# Substitutions in an antibody Fv directed at an Abi family protein

The target is an Abi family protein from Enterobacterales, or possibly one domain of it: MLLLKYRNDILARLGIPPGNGPILQNWLSAMNVLRNRCAHHSRIWNKVNEPKLKPLPNHPFFNKLGLTDDSYERMYGMIAILWFLIKEIGPDSKWISTVADLIDNKPELPGCNLTAMGLPNNDGFPRALFDIE

The starting binder is an antibody Fv with these heavy-chain and light-chain variable domains: VH: EVQLQESGPSLVKPSQTLSLTCSVTGDSISSGNWSWIRKFPGNKLEYMGYIIRNGGTLYHPSLKSRISITRDTSKNQHYLQLSSVTTEDTATYYCANFTLDYWGEGTLVTVSA VL: DIVLTQSPATLSVTPGDSVSLSCRASQSVDYVLHWYQQKSHESPRLLIKYIKELDSGIPSRFSGSGSGTDFTLSINSVETEDFGMYFCQQWLTWFATFGGGTKLEIK

Predicted starting complex, target first:
Amino acid sequence: MLLLKYRNDILARLGIPPGNGPILQNWLSAMNVLRNRCAHHSRIWNKVNEPKLKPLPNHPFFNKLGLTDDSYERMYGMIAILWFLIKEIGPDSKWISTVADLIDNKPELPGCNLTAMGLPNNDGFPRALFDIE
Amino acid sequence: EVQLQESGPSLVKPSQTLSLTCSVTGDSISSGNWSWIRKFPGNKLEYMGYIIRNGGTLYHPSLKSRISITRDTSKNQHYLQLSSVTTEDTATYYCANFTLDYWGEGTLVTVSA
Amino acid sequence: DIVLTQSPATLSVTPGDSVSLSCRASQSVDYVLHWYQQKSHESPRLLIKYIKELDSGIPSRFSGSGSGTDFTLSINSVETEDFGMYFCQQWLTWFATFGGGTKLEIK
Repeated sequence: MLLLKYRNDILARLGIPPGNGPILQNWLSAMNVLRNRCAHHSRIWNKVNEPKLKPLPNHPFFNKLGLTDDSYERMYGMIAILWFLIKEIGPDSKWISTVADLIDNKPELPGCNLTAMGLPNNDGFPRALFDIE
Repeated sequence: EVQLQESGPSLVKPSQTLSLTCSVTGDSISSGNWSWIRKFPGNKLEYMGYIIRNGGTLYHPSLKSRISITRDTSKNQHYLQLSSVTTEDTATYYCANFTLDYWGEGTLVTVSA
Repeated sequence: DIVLTQSPATLSVTPGDSVSLSCRASQSVDYVLHWYQQKSHESPRLLIKYIKELDSGIPSRFSGSGSGTDFTLSINSVETEDFGMYFCQQWLTWFATFGGGTKLEIK
């Protein structure tokens, strides 16, 4: 059972208008599935999200990230949502830089390209869109 | 306790840009999310838009070509600009926290030739 | 946009009376319905959030009720400081909208 007032306090802190609790629940459900996949050593590079992530329409944080409908089914959408949440909890976190380095140093494998992960193009992690170097 | 105070000119001519300042005391503006609202004569309230912690903004579609919300974290202030005003923009303008729990005192802006 | 219609536009009462103010939404606003008070020459003050949760420091004579599209603000035994404007507000969609207000005035 989820208390509506706790969801709404979280939404307000995150700069998400009230009434978007179902989107936050969708994100938490998808994150839980990802966590379970990691605990079972599953491949996650090109797996679709379960459930598919729901976007926050016209949200200023997300509007500049080059997200597509495919991104919300893929790892890039999950990265964007995780970074959004991590910045609220730890504003000094270097997590996104670590992710960028990991992606930019990944092995070149057939079928494991950046657009298959939902990134805007194959030119590396879009660091400028996340305000990192 | 967090306090908000609007300031700016009380009279603006048509076609000019209305510029208002919200000064925040008792908290850092970089730690919060902030809203602008206006009340027209006749008690009609209109939500104008917001600025969030990362500096991103969202504006009501009816205003999107004319409105700008910005901030200066070193002055602990955020700003409203509304361009190309007409007499229909005459209203009391308020700043508030994001979810409208607490509001500034408001400032009446009259748009008149 | 979701339209909020408040009724009556004006309500004249004597201190001690109990009153109810209506807010009707053009579509369901789920639970995201708030009430504000605005006295003359003052800023709006949050009274009730999420239909029925009193804000900190709000007297218990205020209460909220309703669901879906029909909402009520009740004041049990109106006091002289309660006279002023009352607005309902929703934020189910991306932008908040407000009702036209009810003026509570002394009879």

The site centres on a target loop, Gly15 to Gly19, that follows the helix bearing Asn8, Ala12 and Arg13. Another loop, Pro57 to Phe61, and the helical residues Lys87 and Glu88 extend the surface. All structures and effects described here come from computational prediction and assessment of the interface, not from measurement. Residues are numbered sequentially along each chain, not by an antibody convention.

In the starting design, heavy-chain Phe98 and light-chain Trp91 and Trp94 gather around target Pro17. Heavy-chain Tyr50 and Ile52 rest against target Pro60, while heavy-chain Arg53 pairs with target Glu88.

## Variant 1: heavy-chain R53K + light-chain L92A

Heavy-chain R53K + light-chain L92A ranks higher than the start and becomes the running best. In CDR-H2, Lys53 keeps the salt bridge to target Glu88 and adds a hydrogen bond to the backbone of target Arg13. Heavy-chain Tyr50 also gains one to the backbone of target Gly15. In CDR-L3, Leu92 only grazes target Pro18 and Gly19, and alanine still grazes Gly19, so little packing is sacrificed. Either substitution could account for the gain.

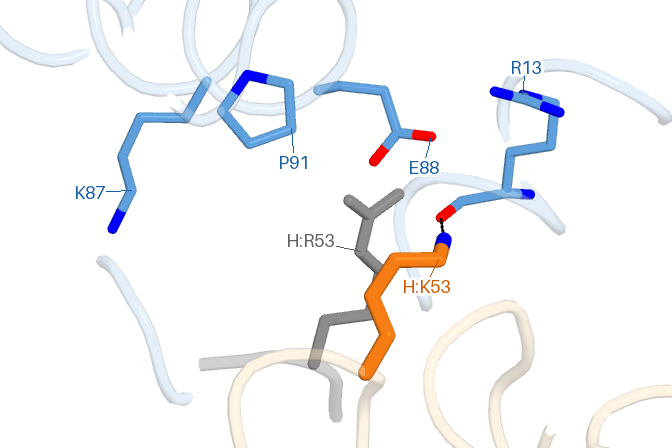
Heavy-chain R53K beside target Arg13, Lys87, Glu88 and Pro91, with the old side chain gray, the new one orange and target residues blue. Throughout, dashed lines are the polar contacts of just the one model drawn; the description keeps to bonds found in a majority of the models.

## Variant 2: heavy-chain D101E

Heavy-chain D101E leaves the ranking essentially unchanged and is not kept. This CDR-H3 side chain grows longer while keeping its charge, and neither form makes a steady contact with the target.

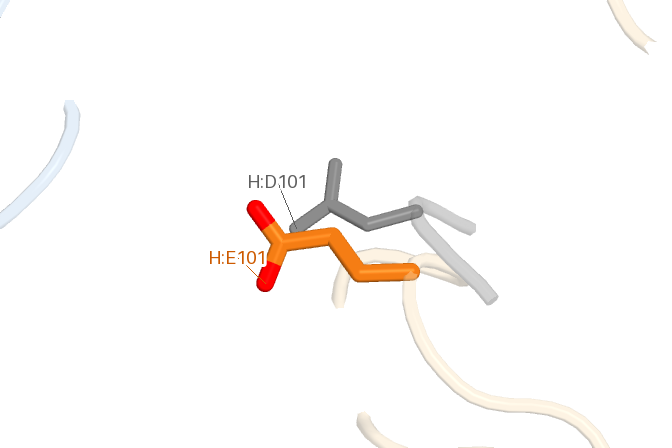
Heavy-chain D101E, with no target residue near enough to be shown.

## Variant 3: heavy-chain L58M + heavy-chain T99D + light-chain Y50I

Heavy-chain L58M + heavy-chain T99D + light-chain Y50I ranks far lower and is discarded. In the running best, heavy-chain Leu58 lies against target Asn58 and Pro60, heavy-chain Thr99 against target Ala12, and light-chain Tyr50 against target Asn8 and Pro18. The variant cannot be placed reliably on the target, so its contacts are unknown. A charge beside nonpolar Ala12 and the loss of an aromatic ring are both plausible costs.

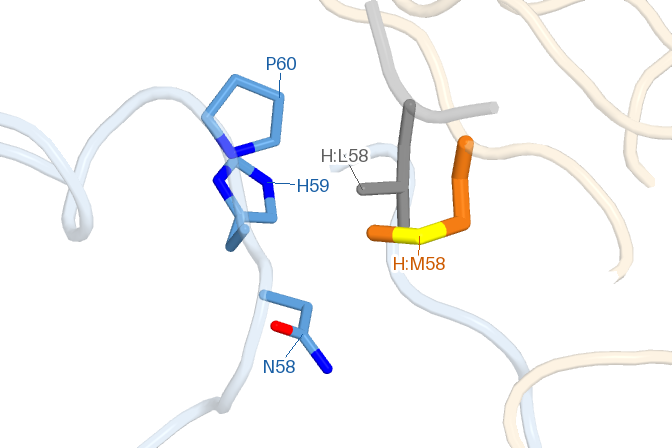
Heavy-chain L58M beside target Asn58, His59 and Pro60.

## Variant 4: heavy-chain F98H + light-chain E53V + light-chain T93S

Heavy-chain F98H + light-chain E53V + light-chain T93S is predicted to diminish binding sharply, and the running best stands. Before the change, Phe98 in CDR-H3 covers target Ala12, Gly15, Ile16 and Pro17. Light-chain Glu53 forms a salt bridge with target Lys5, and light-chain Thr93 brushes target Pro17. No dependable arrangement emerges for the variant. The more polar histidine may suit the nonpolar patch poorly, and valine cannot form the salt bridge, but these effects are not separated.

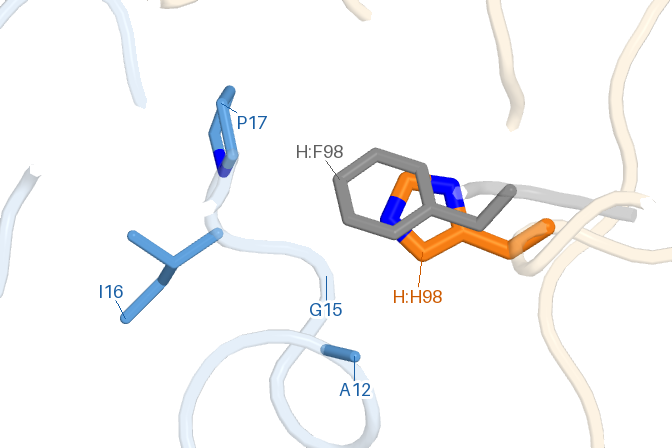
Heavy-chain F98H beside target Ala12, Gly15, Ile16 and Pro17.

## Variant 5: heavy-chain T57A

Heavy-chain T57A ranks about level with the running best and is not adopted. Threonine and alanine alike only skim target Pro60 from CDR-H2, which suggests that the hydroxyl contributes little.

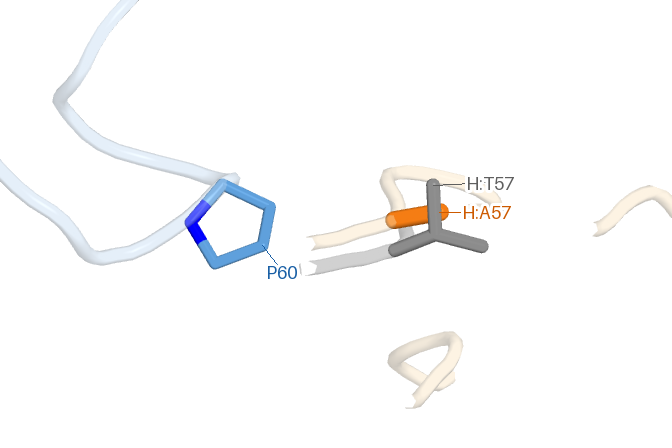
Heavy-chain T57A beside target Pro60.

## Variant 6: heavy-chain L58Y

With heavy-chain L58Y the design ranks lower, so leucine stays. Leucine at this CDR-H2 position meets target Asn58 and Pro60, whereas tyrosine meets Asn58 and His59. Light-chain Trp94 also loses its packing against target Asn58. The larger ring appears to give up the proline contact while disturbing a neighbour.

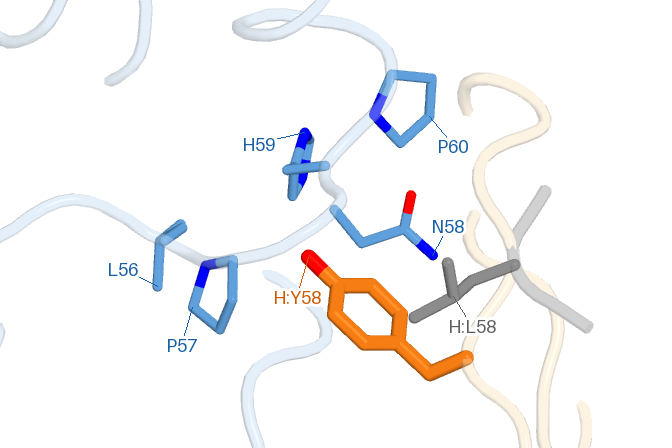
Heavy-chain L58Y beside target Leu56, Pro57, Asn58, His59 and Pro60.

## Variant 7: light-chain A96L

Light-chain A96L makes no appreciable difference to predicted binding, and the running best is unchanged. Neither side chain at this CDR-L3 position holds a steady target contact. Elsewhere, light-chain Tyr31 gains a hydrogen bond to target Arg7 while heavy-chain Tyr50 loses its bond to the backbone of target Gly15, changes that may offset each other.

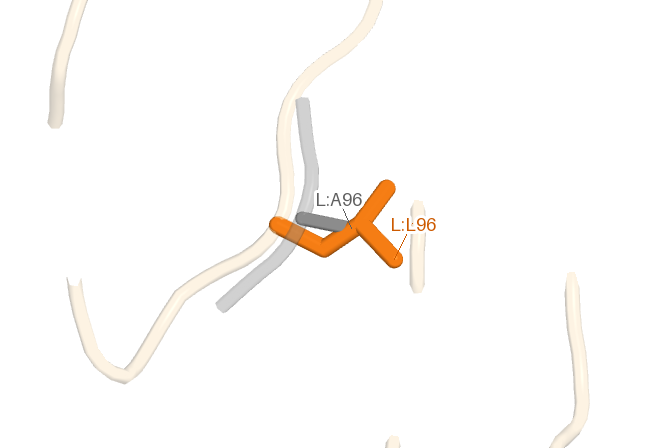
Light-chain A96L, with no target residue within drawing range.

## Variant 8: heavy-chain N33L + heavy-chain K53S + light-chain V32Y

Heavy-chain N33L + heavy-chain K53S + light-chain V32Y ranks far lower and is dropped. In the running best, Asn33 in CDR-H1 hydrogen-bonds to the backbone of target Ala12 and Arg13, heavy-chain Lys53 engages target Arg13 and Glu88, and Val32 in CDR-L1 sits against target Pro18. The variant's placement is uncertain. Leucine's side chain cannot hydrogen-bond, serine cannot form a salt bridge, and tyrosine may crowd the proline; any of these could contribute.

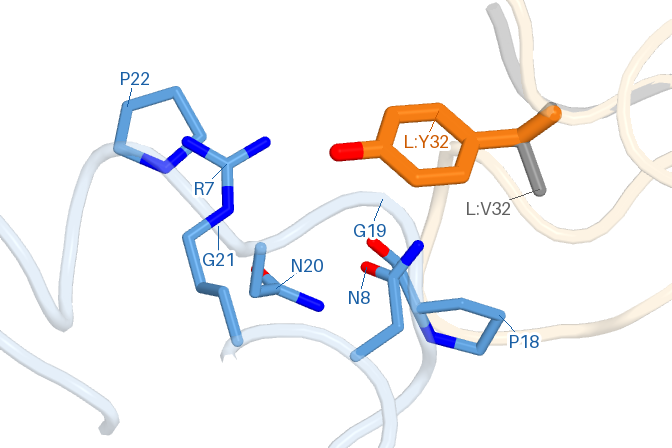
Light-chain V32Y, superposed on the earlier design's pose, beside target Arg7, Asn8 and Pro18 to Pro22.

## Variant 9: heavy-chain L58N + light-chain Y31F + light-chain W91Y

Predicted binding falls steeply with heavy-chain L58N + light-chain Y31F + light-chain W91Y, and none is retained. Beforehand, heavy-chain Leu58 contacts target Asn58 and Pro60, and light-chain Tyr31 contacts target Leu4. Light-chain Trp91 covers target Pro17 and Pro18, with a main-chain hydrogen bond to the backbone of target Gly19. The new complex is too uncertain to interpret. Reduced nonpolar surface against the prolines is one possible cause, though the lost tyrosine hydroxyl may also matter.

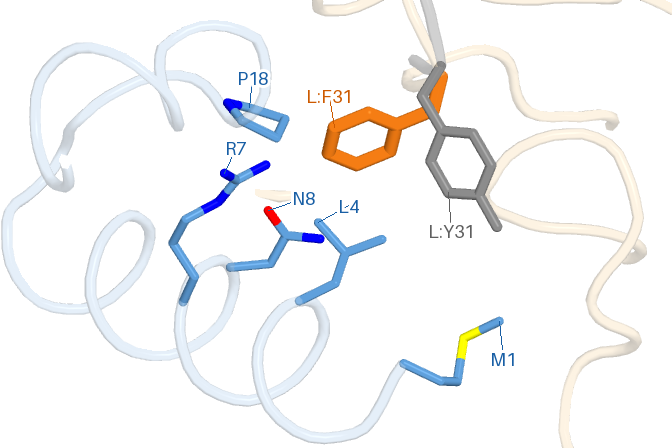
Light-chain Y31F, superposed on the earlier design's pose, beside target Met1, Leu4, Arg7, Asn8 and Pro18.

## Variant 10: light-chain W91T + W94I

Light-chain W91T + W94I ranks far lower, so both CDR-L3 tryptophans remain. Trp91 lies over target Pro17 and Pro18, while Trp94 reaches target Pro17, Leu56, Asn58 and His59, linking the two loops. Without them, no trustworthy binding geometry is found. Aromatic faces stack well against proline rings, and small branched side chains probably cannot replace that surface, although the share of each substitution is unknown.

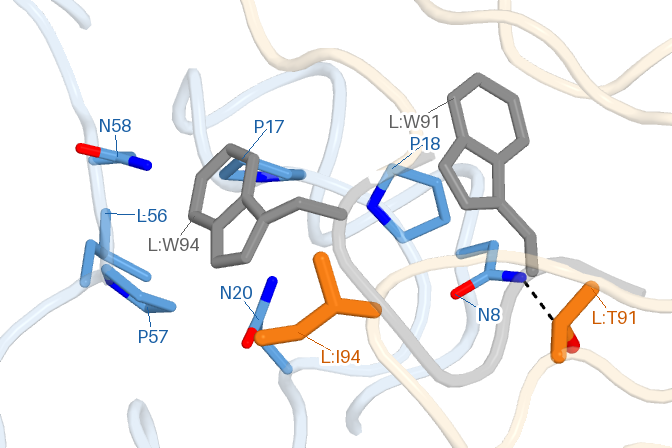
Light-chain W91T + W94I beside target Asn8, Pro17, Pro18, Asn20 and Leu56 to Asn58.

## Variant 11: heavy-chain K53R + heavy-chain T57A + light-chain F95M

Heavy-chain K53R + heavy-chain T57A + light-chain F95M is predicted to boost binding greatly and becomes the running best. The restored heavy-chain Arg53 keeps the salt bridge to target Glu88, but loses the backbone bond to target Arg13 and sits near that residue's like charge. Heavy-chain Ala57 still only skims target Pro60, and light-chain position 95 has no steady target contact before or after.

The new contacts arise elsewhere in CDR-H2. Ile52 packs against target Gly15, Asn54 packs against target Lys87, and Gly55 forms a backbone-to-backbone hydrogen bond with target Phe61. Meanwhile, heavy-chain Tyr50 loses its bond to target Gly15, and light-chain Trp94 loses its packing against target Pro17 and Leu56. A better seating of CDR-H2 may outweigh these losses. T57A alone is neutral in variant 5, and no single substitution can be credited here.

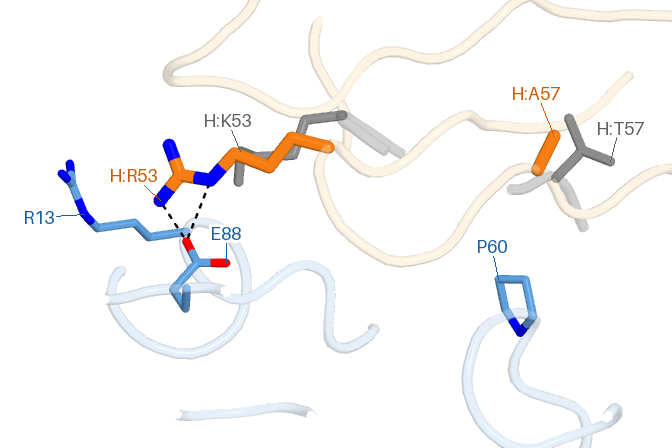
Heavy-chain K53R + T57A beside target Arg13, Pro60 and Glu88.

## Variant 12: heavy-chain N54E

Heavy-chain N54E ranks lower and is set aside. Asparagine packs against target Lys87 and hydrogen-bonds to its backbone and to target Glu88; glutamate makes only glancing contact with Lys87. The bond between heavy-chain Gly55 and target Phe61 also disappears. Heavy-chain Ile52 trades target Gly15 for His59, and heavy-chain Tyr50 gains packing and a backbone hydrogen bond at Gly15. The likely difficulty is that a hydrogen-bond donor becomes a negative charge near Glu88.

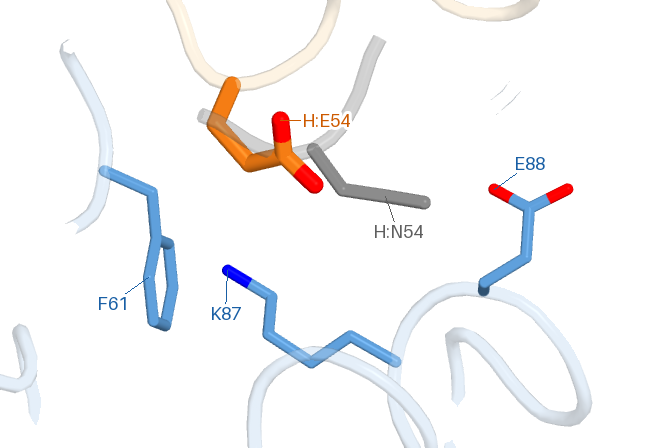
Heavy-chain N54E beside target Phe61, Lys87 and Glu88.

## Variant 13: heavy-chain T99M

Heavy-chain T99M is predicted to diminish binding, so threonine stays in CDR-H3. In the running best it only brushes target Ala12 and Pro18, whereas methionine packs against both. However, heavy-chain Gly55 loses its backbone bond to target Phe61. Added bulk may shift the binder enough that closer local packing comes at the expense of CDR-H2.

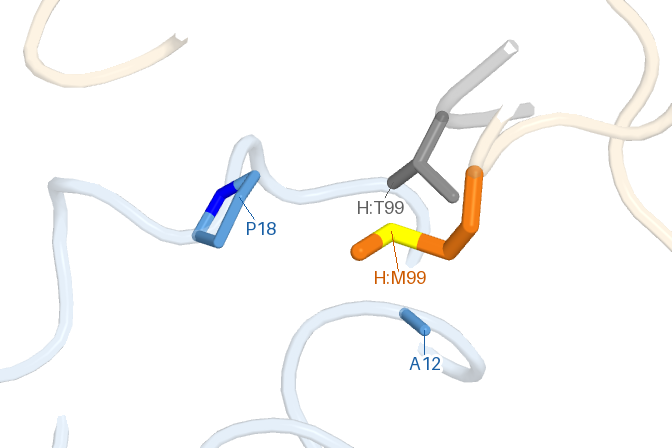
Heavy-chain T99M beside target Ala12 and Pro18.

## Variant 14: heavy-chain I52S + light-chain V32L

Heavy-chain I52S + light-chain V32L ranks far lower and is not carried forward. In the running best, heavy-chain Ile52 spans target Gly15 and Pro60, and light-chain Val32 fits against target Pro18. The variant has no well-defined position on the target. Serine may remove a nonpolar link between the target loops, leucine may fit Pro18 poorly, or both.

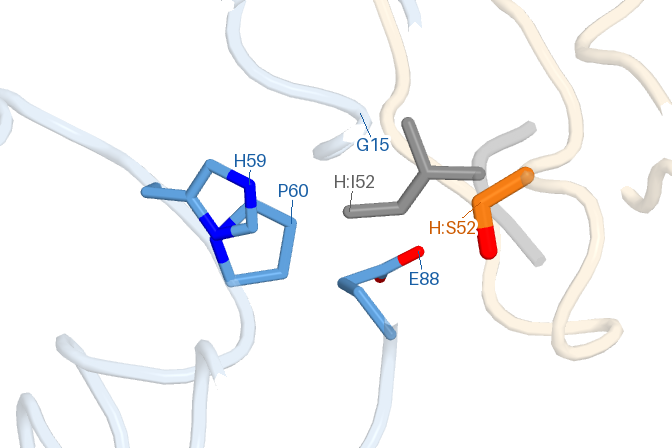
Heavy-chain I52S beside target Gly15, His59, Pro60 and Glu88.

## Variant 15: light-chain A96L

Light-chain A96L now ranks higher and joins the running best. Neither alanine nor leucine steadily touches the target, so the contacts do not explain the gain. The same substitution is neutral in variant 7, which suggests an indirect effect that depends on the surrounding sequence, perhaps the adjacent light-chain Met95.

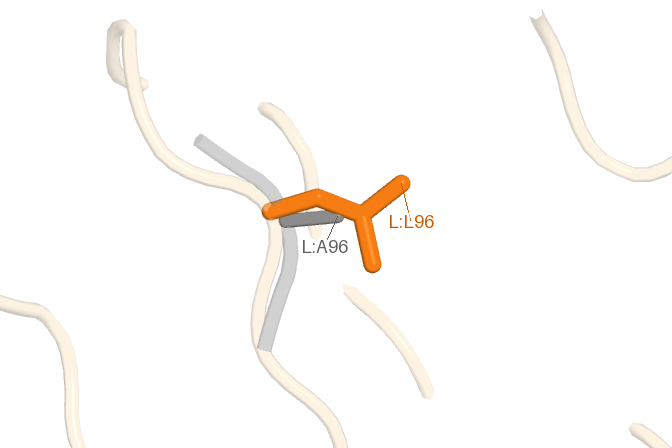
Light-chain A96L, with no target residue close enough to appear.

## The resulting design

Variant 15 is the best overall and ranks far higher than the start, with a confidently predicted interface. It carries heavy-chain T57A and light-chain L92A + F95M + A96L, with heavy-chain position 53 back at arginine.

Its sequence is: VH: EVQLQESGPSLVKPSQTLSLTCSVTGDSISSGNWSWIRKFPGNKLEYMGYIIRNGGALYHPSLKSRISITRDTSKNQHYLQLSSVTTEDTATYYCANFTLDYWGEGTLVTVSA VL: DIVLTQSPATLSVTPGDSVSLSCRASQSVDYVLHWYQQKSHESPRLLIKYIKELDSGIPSRFSGSGSGTDFTLSINSVETEDFGMYFCQQWATWMLTFGGGTKLEIK

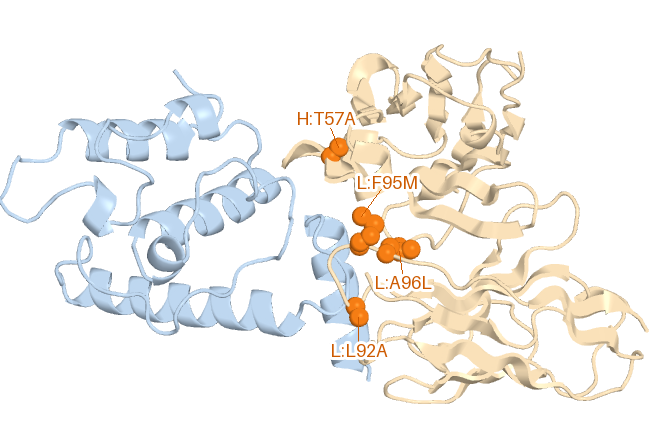
The whole final complex, with the target pale blue, the binder pale orange and side chains that differ from the start as orange spheres.

## What this target asks of a binder

The predictions favor broad aromatic surfaces over the target's Gly15 to Pro18 stretch, supplied by heavy-chain Phe98 and light-chain Trp91, with compact light-chain Val32 beside Pro18. Light-chain Tyr31 and Tyr50 meet target Asn8, and light-chain Trp94 meets target Asn58. Around target Pro60, they favor heavy-chain Tyr50 with aliphatic Ile52 and Leu58. Most of these preferences rest on modelled contacts and grouped substitutions, so individual contributions remain uncertain.

The favored polar contacts come largely from the heavy chain: the Asn33 amide at the backbone of target Ala12 and Arg13, a positive residue at position 53 for target Glu88, the neutral Asn54 amide at target Lys87 and Glu88, and the Gly55 backbone at target Phe61.

The predictions disfavor glutamate at heavy-chain position 54, the bulkier tyrosine at 58 and methionine at 99, as well as combinations that replace several established contact residues at once. They favor keeping that contact surface intact and adjusting its margins, especially in CDR-L3, where the retained substitutions touch the target lightly or not at all.